# Antibody mutations against a PqqD family protein

The target is a PqqD family protein from Actinomycetes: MSDEMTIQLDGDEYVVSPEGEGLRVGRRVGGELTWLESVDGSLLNEQTRTALANGDASDDALLQAVRGVVQAEVERGA

The starting antibody Fv (chains numbered sequentially, with H: for heavy, L: for light and no prefix for target residues): VH: QVQLVQSGAEVKKPGASVKVSCKASGYTFTSSWMNWVRQAPGQGLEWMGEIDPKDGETYYDEKFQGRVTMTRDTSISTAYMELSRLRSDDTAVYYCARNIVVNGKRYNYWGQGTTVTVSS VL: DIQMTQSPSFLSASVGDRVTITCRASQSLIGLVAWYQQKPEKAPKRLIYKLSKLESGVPSRFSGSGSGTEFTLTISSLQPEDFATYYCQQYFFGELTFGQGTKLEIK

Modelled complex:
């Protein structure tokens, strides 16, 4: 059921999990996973949804979406 | 309880530099990034850049690249924005701003603004 | 670099009206979009983040929506204290950008 992907961004490990047509991003620090807020599918663009459905962890649109969520939630506190 | 207090107004000549400070209190200074935004008279908001106070990492808007330097001093919970080679169109109110999550609630805080006037 | 273009630049409305302000992005975004209110000689105040989430203390007459490249702020029943300038902001990956603003005045 879960097509989780592991992504490295700026030396940190992130887990991306499909959730309906949306996604969840988790941050892994020292083996511990902390989930960030889910992004509903209605918030995603088509390229990101396609990459998520294909499980393409290297797709630029998916990486940009994950980085945006990380910056908003983790780095900027947004 | 959370406050962002900025340094006072500045009057500068073209070609000079200005350094605006933003002192944070009421929260952990390194818990989120500090943003700098300016607003020229009668104009809209213009994002200048941001700094991660934890390690000093910065990202600048391309319009300011080469003229802006953002720094911080974690020992006094203060962020700084320095703009060099000032021009008359740098006349603006300069704000620091950030987001904080406290007890599961999200808050957006802005400093009071620092007026910088550049005139010959 | 993502540009945000607001329309209208200027809006005249009466107390009680439903008001809609639109922001268009130069490329497709995920919904990391915020809306700010600014009154004269005051710092901006964020009303909405993550497309549609209200900040604490913001009245429920404010709502946000949109997808892809088009995003809207709606005030369902305009109140006297709502006359201000409104800005959209994208905070999606990289540089942050504000729209140029919409000044909302009483008719």
């Amino acid at each position: 059921m879960s097509d989780e992907m592991t992504i490295q961004l700026d030396g940190d490990e992130y887990v991306v999990s499909p959730e309906g047509e949306g996604l969840r991003v988790g941050r892994r620090v020292g083996g511990e996973l902390t989930w960030l807020e889910s992004v509903d599918g209605s918030l995603l663009n088509e390229q990101t949804r396609t990459a998520l459905a294909n499980g393409d962890a290297s797709d630029d649109a998916l990486l940009q979406a994950v980085r945006g969520v990380v910056q908003a939630e983790v780095e900027r506190g947004a | 309880q959370v406050q962002l207090v900025q340094s006072g107004a500045e009057v500068k000549k073209p070609g000079a530099s200005v350094k605006v400070s933003c002192k944070a209190s009421g929260y952990t200074f390194t818990s989120s990034w500090m943003n700098w935004v300016r607003q020229a008279p009668g104009q809209g908001l213009e994002w200048m850049g941001e700094i991660d106070p934890k390690d000093g990492e910065t990202y600048y808007d391309e319009k300011f690249q080469g003229r802006v330097t953002m720094t911080r001093d974690t020992s006094i919970s203060t962020a700084y924005m320095e703009l060099s080679r000032l021009r008359s169109d740098d006349t603006a109110v300069y704000y620091c701003a950030r987001n904080i999550v406290v007890n599961g609630k999200r808050y957006n805080y802005w400093g009071q603004g620092t007026t910088v006037t550049v005139s010959s | 670099d993502i540009q945000m273009t607001q329309s209208p630049s200027f809006l005249s409305a009466s107390v009680g009206d439903r008001v809609t302000i639109t922001c268009r992005a130069s490329q497709s975004l995920i919904g990391l979009v915020a809306w700010y209110q600014q009154k004269p000689e005051k710092a901006p105040k964020r009303l909405i983040y993550k497309l549609s989430k209200l900040e604490s203390g913001v009245p429920s007459r404010f709502s946000g929506s949109g997808s892809g490249t088009e995003f809207t702020l709606t005030i369902s029943s305009l109140q006297p204290e709502d006359f201000a300038t409104y800005y959209c902001q994208q905070y999606f990956f990289g540089e942050l950008t504000f729209g140029q603003g919409t000044k909302l005045e009483i008719k």

All structures and binding outcomes here are computed predictions, not measurements.

## H:Asn99Asp + L:Leu96Lys

These mutations add charges to CDR-H3 and CDR-L3. The starting design has no reliable pose, so its contacts are unknown. Does this variant retain less predicted affinity?

Result: Yes, it retains less. No dependable pose emerges to explain why, and the start remains the working design.

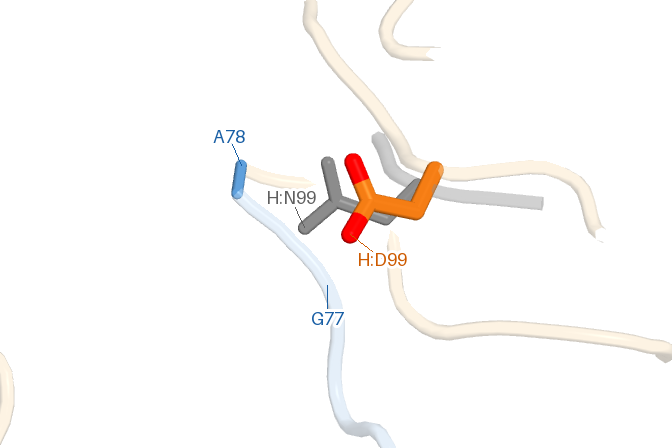
H:Asn99Asp near target Gly77 and Ala78, with the old binder overlaid on the new pose (old side chain gray, new orange, target blue). Throughout, dashed lines are the polar contacts of just the one model drawn; the description keeps to bonds found in a majority of the models.

## H:Glu50Arg + H:Arg106Ser

One charge reverses in CDR-H2 and another disappears from CDR-H3. What happens to predicted affinity?

Result: It decreases. The placement stays uncertain, and neither mutation can be blamed alone.

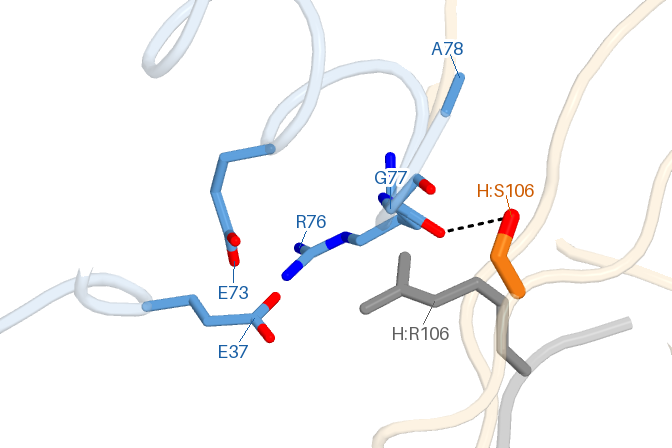
H:Arg106Ser with target Glu37, Glu73 and Ala78.

## L:Phe92Tyr

An aromatic ring in CDR-L3 gains a hydroxyl. Does this weaken or strengthen the modelled association?

Result: It weakens it. Without a trustworthy pose, the cause is unclear.

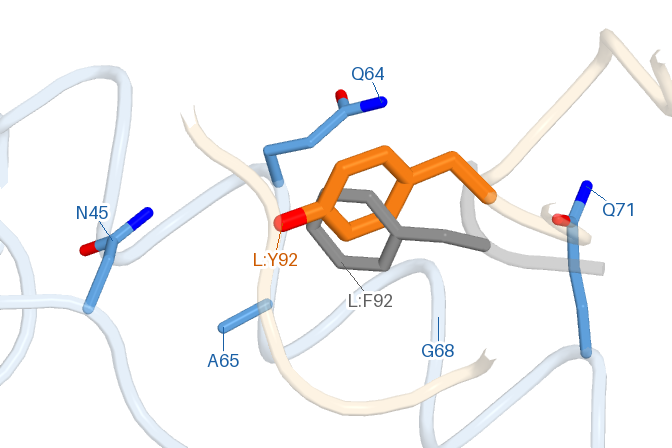
L:Phe92Tyr with target Gln64, Ala65 and Gly68.

## L:Leu96Phe

A branched CDR-L3 side chain becomes a larger ring. How should this variant rank against the working design in predicted binding?

Result: Below it. The complex is too uncertain to suggest why.

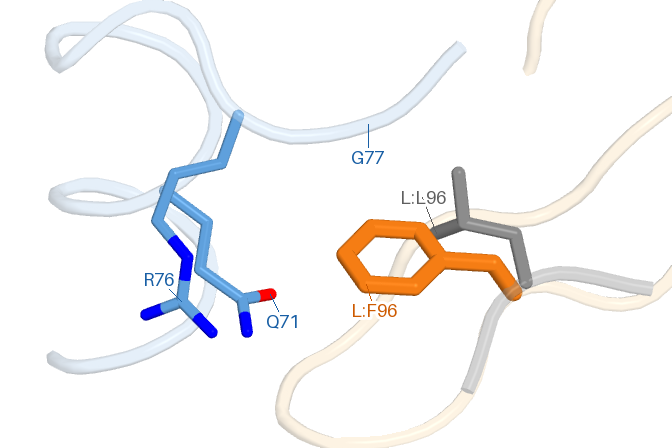
L:Leu96Phe with target Gln71, Arg76 and Gly77.

## L:Tyr91Asn

A small polar amide replaces a CDR-L3 ring. Is this variant expected to retain less affinity than the working design?

Result: Yes, it retains less. Losing aromatic surface may matter, though no reliable contacts show this.

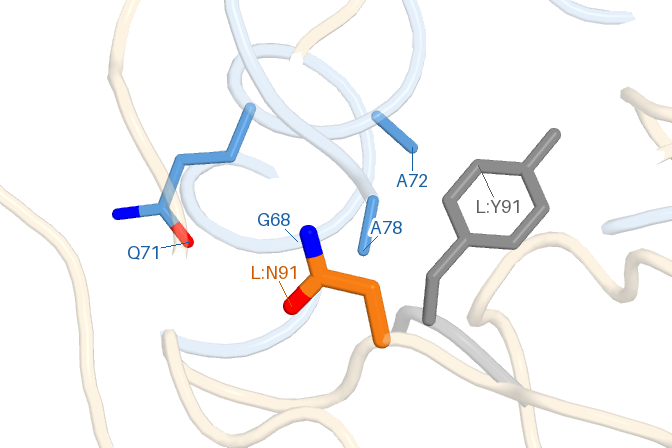
L:Tyr91Asn with target Gln71, Ala72 and Ala78.

## H:Trp33Met + L:Phe93Asp

Flexible methionine replaces tryptophan in CDR-H1, and an acid replaces a ring in CDR-L3. How does predicted affinity respond?

Result: It increases greatly, and this becomes the working design. In a now credible pose, H:Met33 rests against target Glu75 and Arg76 at the end of a helix, while L:Asp93 only grazes Gln64. Methionine may fit where rigid tryptophan cannot, although this design does not separate the mutations.

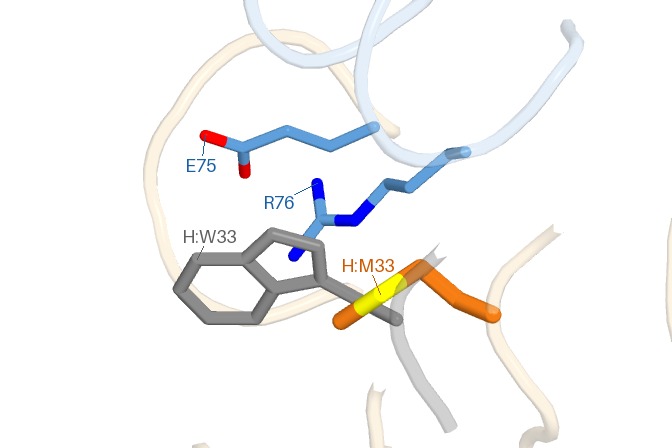
H:Trp33Met with target Glu75 and Arg76.

## H:Ile100Leu

H:Ile100 in CDR-H3 makes no consistent target contact, and leucine moves its branch point. Does the modelled association weaken or strengthen?

Result: It weakens sharply. Leucine finds no steady partner either, and L:Ile30 loses its packing against target Leu44. An indirect effect through loop shape is possible, but the local contacts offer no explanation.

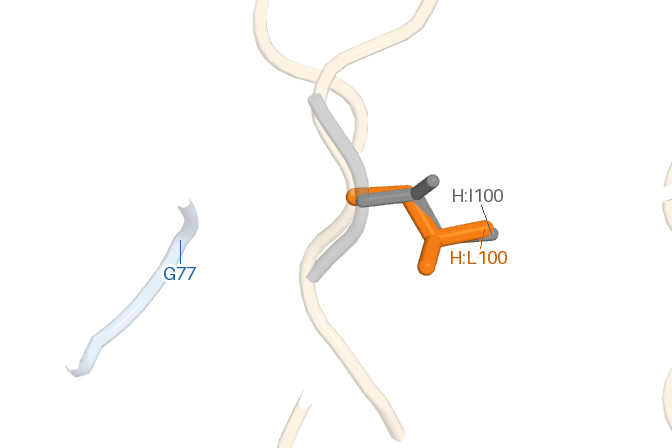
H:Ile100Leu near target Gly77, with the old binder overlaid on the new pose.

## L:Tyr91Phe

L:Tyr91 lies against target Ala72 and Ala78. With its hydroxyl removed, where does predicted binding rank?

Result: Far below the working design, with no reliable pose. Since asparagine also fared worse in the starting design, this position probably needs both ring and hydroxyl.

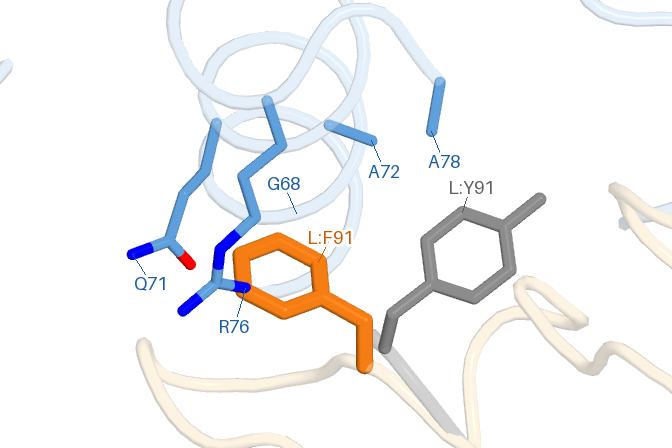
L:Tyr91Phe overlaid on the earlier pose, with target Ala72, Arg76 and Ala78.

## H:Tyr59Phe + H:Arg106Leu

H:Tyr59 in CDR-H2 brushes target Gln71 and Arg76. H:Arg106 forms salt bridges with Glu37 and Glu73 and hydrogen-bonds to the Ala78 backbone. Do these nonpolar replacements leave less predicted affinity?

Result: Yes, much less, and the pose becomes uncertain. Losing arginine's charge pairing is a plausible cause, though the other mutation may contribute.

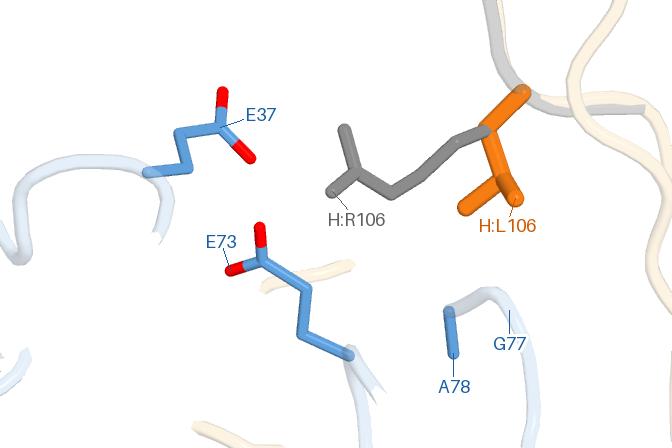
H:Arg106Leu overlaid on the earlier pose, with target Glu37, Glu73 and Ala78.

## L:Ile30Leu + L:Glu95Val

L:Ile30 in CDR-L1 nestles against target Leu44 and Ala65, while L:Glu95 in CDR-L3 has no lasting contact. How does reshaping one and neutralizing the other affect predicted affinity?

Result: It decreases steeply, leaving no dependable pose. The hydrophobic patch may prefer isoleucine's shape, but the two effects cannot be separated.

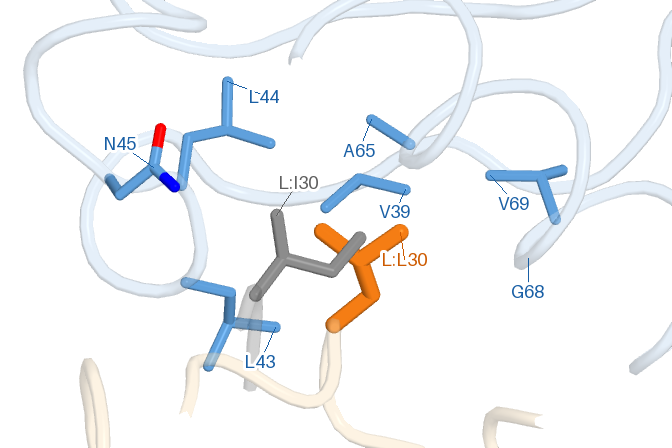
L:Ile30Leu with target Leu43, Leu44 and Ala65.

## H:Glu50Trp

H:Glu50 packs against target Arg76 and forms a salt bridge with it. Does bulky, neutral tryptophan weaken or strengthen the modelled association?

Result: It weakens it greatly. Tryptophan merely skims Gln71, and Arg76 loses contacts with H:Met33 and H:Asn99 while ending up near the like-charged H:Arg106. The acid probably holds Arg76 in place for its other partners.

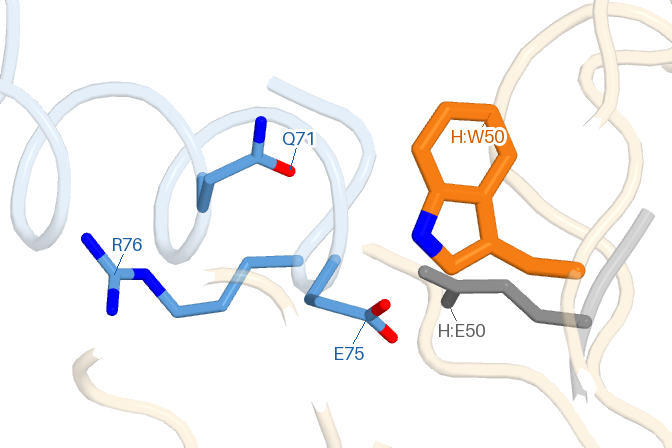
H:Glu50Trp with target Gln71, Glu75 and Arg76.

## L:Ser28Ile + L:Gly31Tyr

In CDR-L1, L:Ser28 hydrogen-bonds to target Asn45, and L:Gly31 shares a backbone hydrogen bond with Leu43. With both enlarged, how does predicted binding rank?

Result: Far below the working design. L:Ile28 only brushes Asn45 and Gln64. L:Tyr31 bonds to Glu37 and packs against Val39, Leu43 and Val69, but the pose shifts and H:Arg106 loses its Glu37 salt bridge. The new contacts seem to displace more valuable ones.

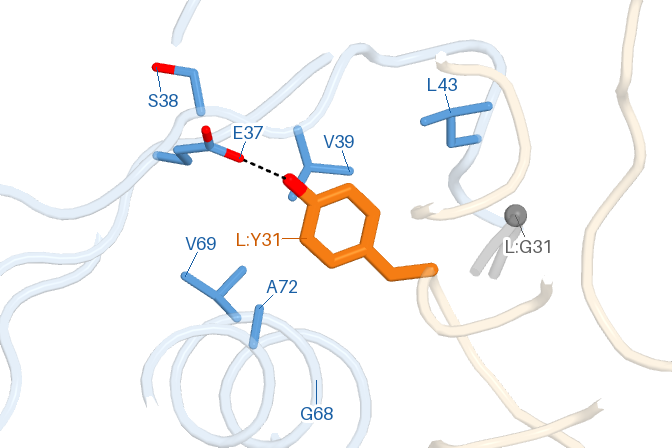
L:Gly31Tyr with target Glu37, Val39, Leu43 and Val69.

## H:Tyr59Phe + L:Tyr49Met

H:Tyr59 lightly touches target Gln71 and Arg76, as framework residue L:Tyr49 does Ala78. Does replacing both tyrosines leave less predicted affinity?

Result: Yes, far less. H:Phe59 has no steady contact, and L:Met49 meets Glu75 in a shifted pose that separates H:Met33 from Arg76 and breaks the H:Arg106 bridge to Glu37. Either tyrosine may help orient the binder.

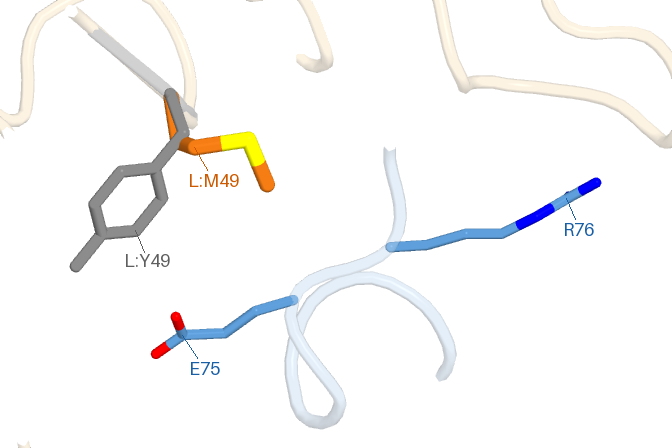
L:Tyr49Met near target Glu75 and Arg76, with the old binder overlaid on the new pose.

## H:Met33Trp + L:Ile30Leu

H:Met33 contacts target Glu75 and Arg76, and L:Ile30 contacts Leu44 and Ala65. What does restoring tryptophan alongside this leucine do to predicted affinity?

Result: It falls sharply, and the binder has no convincing placement. Either mutation could disturb the packing.

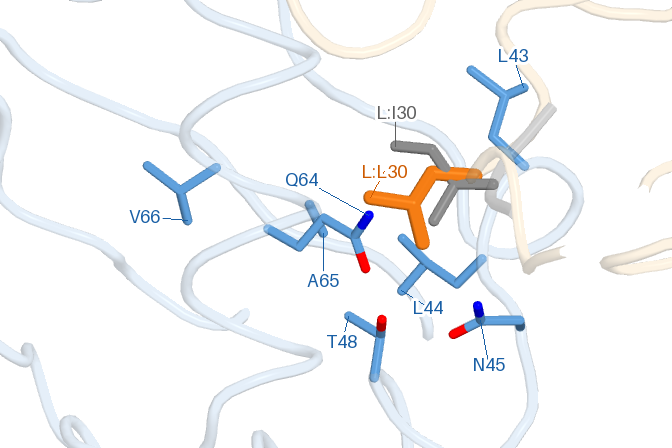
L:Ile30Leu overlaid on the earlier pose, with target Leu44 and Ala65.

## L:Phe92Tyr

In the working design, L:Phe92 leans on target helix residues Gln64 and Ala65. Does adding a hydroxyl weaken or strengthen the modelled association?

Result: It strengthens it, and this becomes the working design. L:Tyr92 packs against Gln64 and hydrogen-bonds to it through its own backbone, so the hydroxyl may act indirectly by settling the loop. The same mutation hurt the starting design, suggesting that its benefit depends on an established pose or on neighboring L:Asp93.

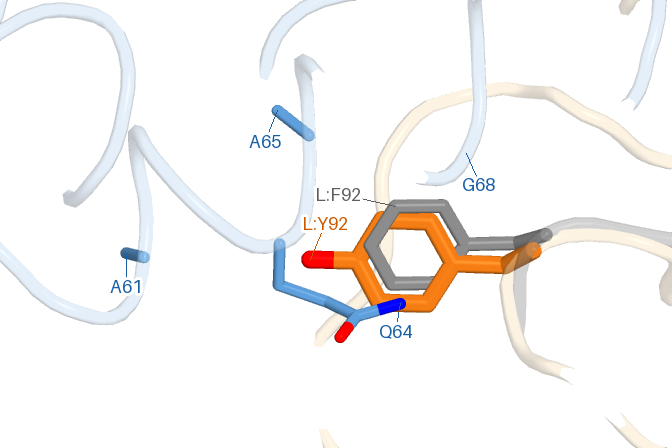
L:Phe92Tyr with target Ala61, Gln64 and Ala65.

## H:Met33His + L:Leu96Phe

H:Met33 shares a backbone hydrogen bond with target Glu75 and packs against it and Arg76, which L:Leu96 also touches. With rings at both positions, where does predicted binding rank?

Result: Below the working design. H:Met33's replacement keeps only the Glu75 packing. L:Phe96 still meets Arg76, but the L:Asp93 backbone loses its bond to that arginine. Rigid rings may fit less comfortably here.

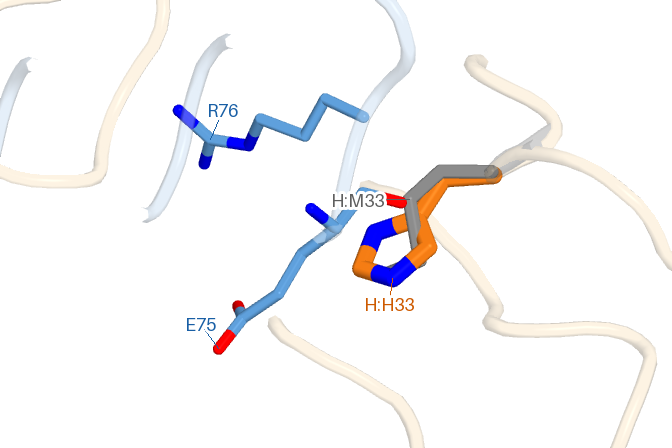
H:Met33His with target Glu75 and Arg76.

## L:Gly31Ala

L:Gly31 bonds backbone to backbone with target Leu43. Does adding a methyl group leave less predicted affinity?

Result: Yes, much less. Alanine keeps the bond and adds packing against Leu43, yet the backbone bonds from L:Tyr92 to Gln64 and from L:Asp93 to Arg76 disappear. Even a small side chain here may nudge CDR-L3 out of position.

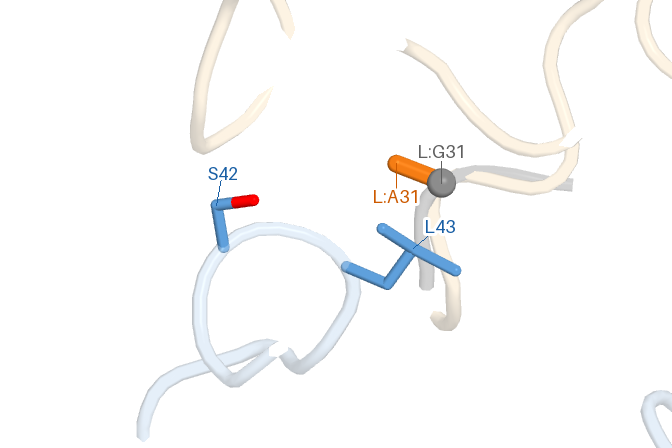
L:Gly31Ala with target Ser42 and Leu43.

## H:Met33Trp

H:Met33, which sits against target Glu75 and Arg76, reverts to tryptophan on its own. What is the effect on predicted affinity?

Result: It decreases greatly, and the pose is no longer reliable. This isolates the importance of methionine, whose slim, flexible chain probably suits the helix end better than a broad ring.

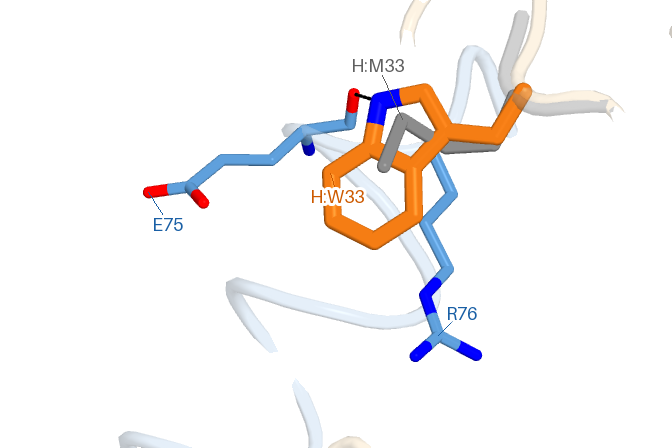
H:Met33Trp with target Glu75 and Arg76.

## What this target wants from a binder

The best design overall carries H:Trp33Met + L:Phe92Tyr + L:Phe93Asp. It has a confidently modelled interface and is predicted to bind far better than the start.

Its sequence: VH: QVQLVQSGAEVKKPGASVKVSCKASGYTFTSSMMNWVRQAPGQGLEWMGEIDPKDGETYYDEKFQGRVTMTRDTSISTAYMELSRLRSDDTAVYYCARNIVVNGKRYNYWGQGTTVTVSS VL: DIQMTQSPSFLSASVGDRVTITCRASQSLIGLVAWYQQKPEKAPKRLIYKLSKLESGVPSRFSGSGSGTEFTLTISSLQPEDFATYYCQQYYDGELTFGQGTKLEIK

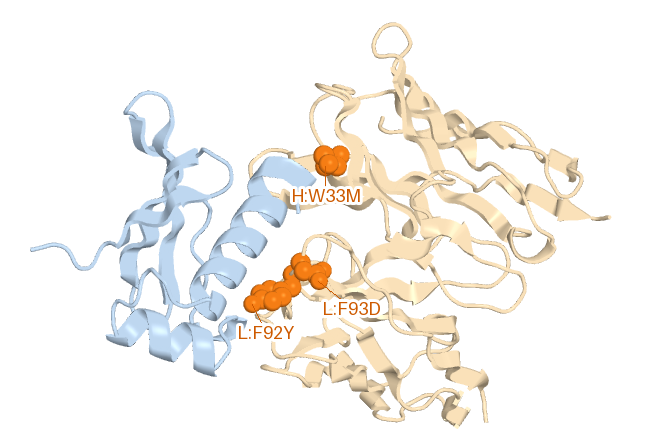
The final complex, with the target pale blue, the binder pale orange and side chains that differ from the start as orange spheres.

The predictions favor a binder that surrounds target Arg76 with an acid at H:Glu50, flexible packing from H:Met33, aliphatic L:Leu96 and backbone hydrogen bonds from L:Asp93 and L:Gly94. Polar H:Asn99 holds the arginine's backbone. Nearby, they favor tyrosine at L:Tyr91 against Ala72 and Ala78, and positive charges at H:Arg106 and L:Lys50 facing Glu37.

Around target Leu43, Leu44 and the helix bearing Ala65, the favored design places hydrophobic L:Ile30, L:Leu32 and L:Leu51, with no side chain at L:Gly31. Small, polar L:Ser28 meets Asn45, and L:Tyr92 meets Gln64. Several of these preferences rest only on modelled contacts or paired mutations.

The predictions argue against tryptophan in place of H:Met33, added bulk at L:Gly31 and removal of the salt bridges. They also counsel care with conservative swaps such as H:Ile100Leu and L:Tyr91Phe, and with any new contact gained at the expense of those around Arg76.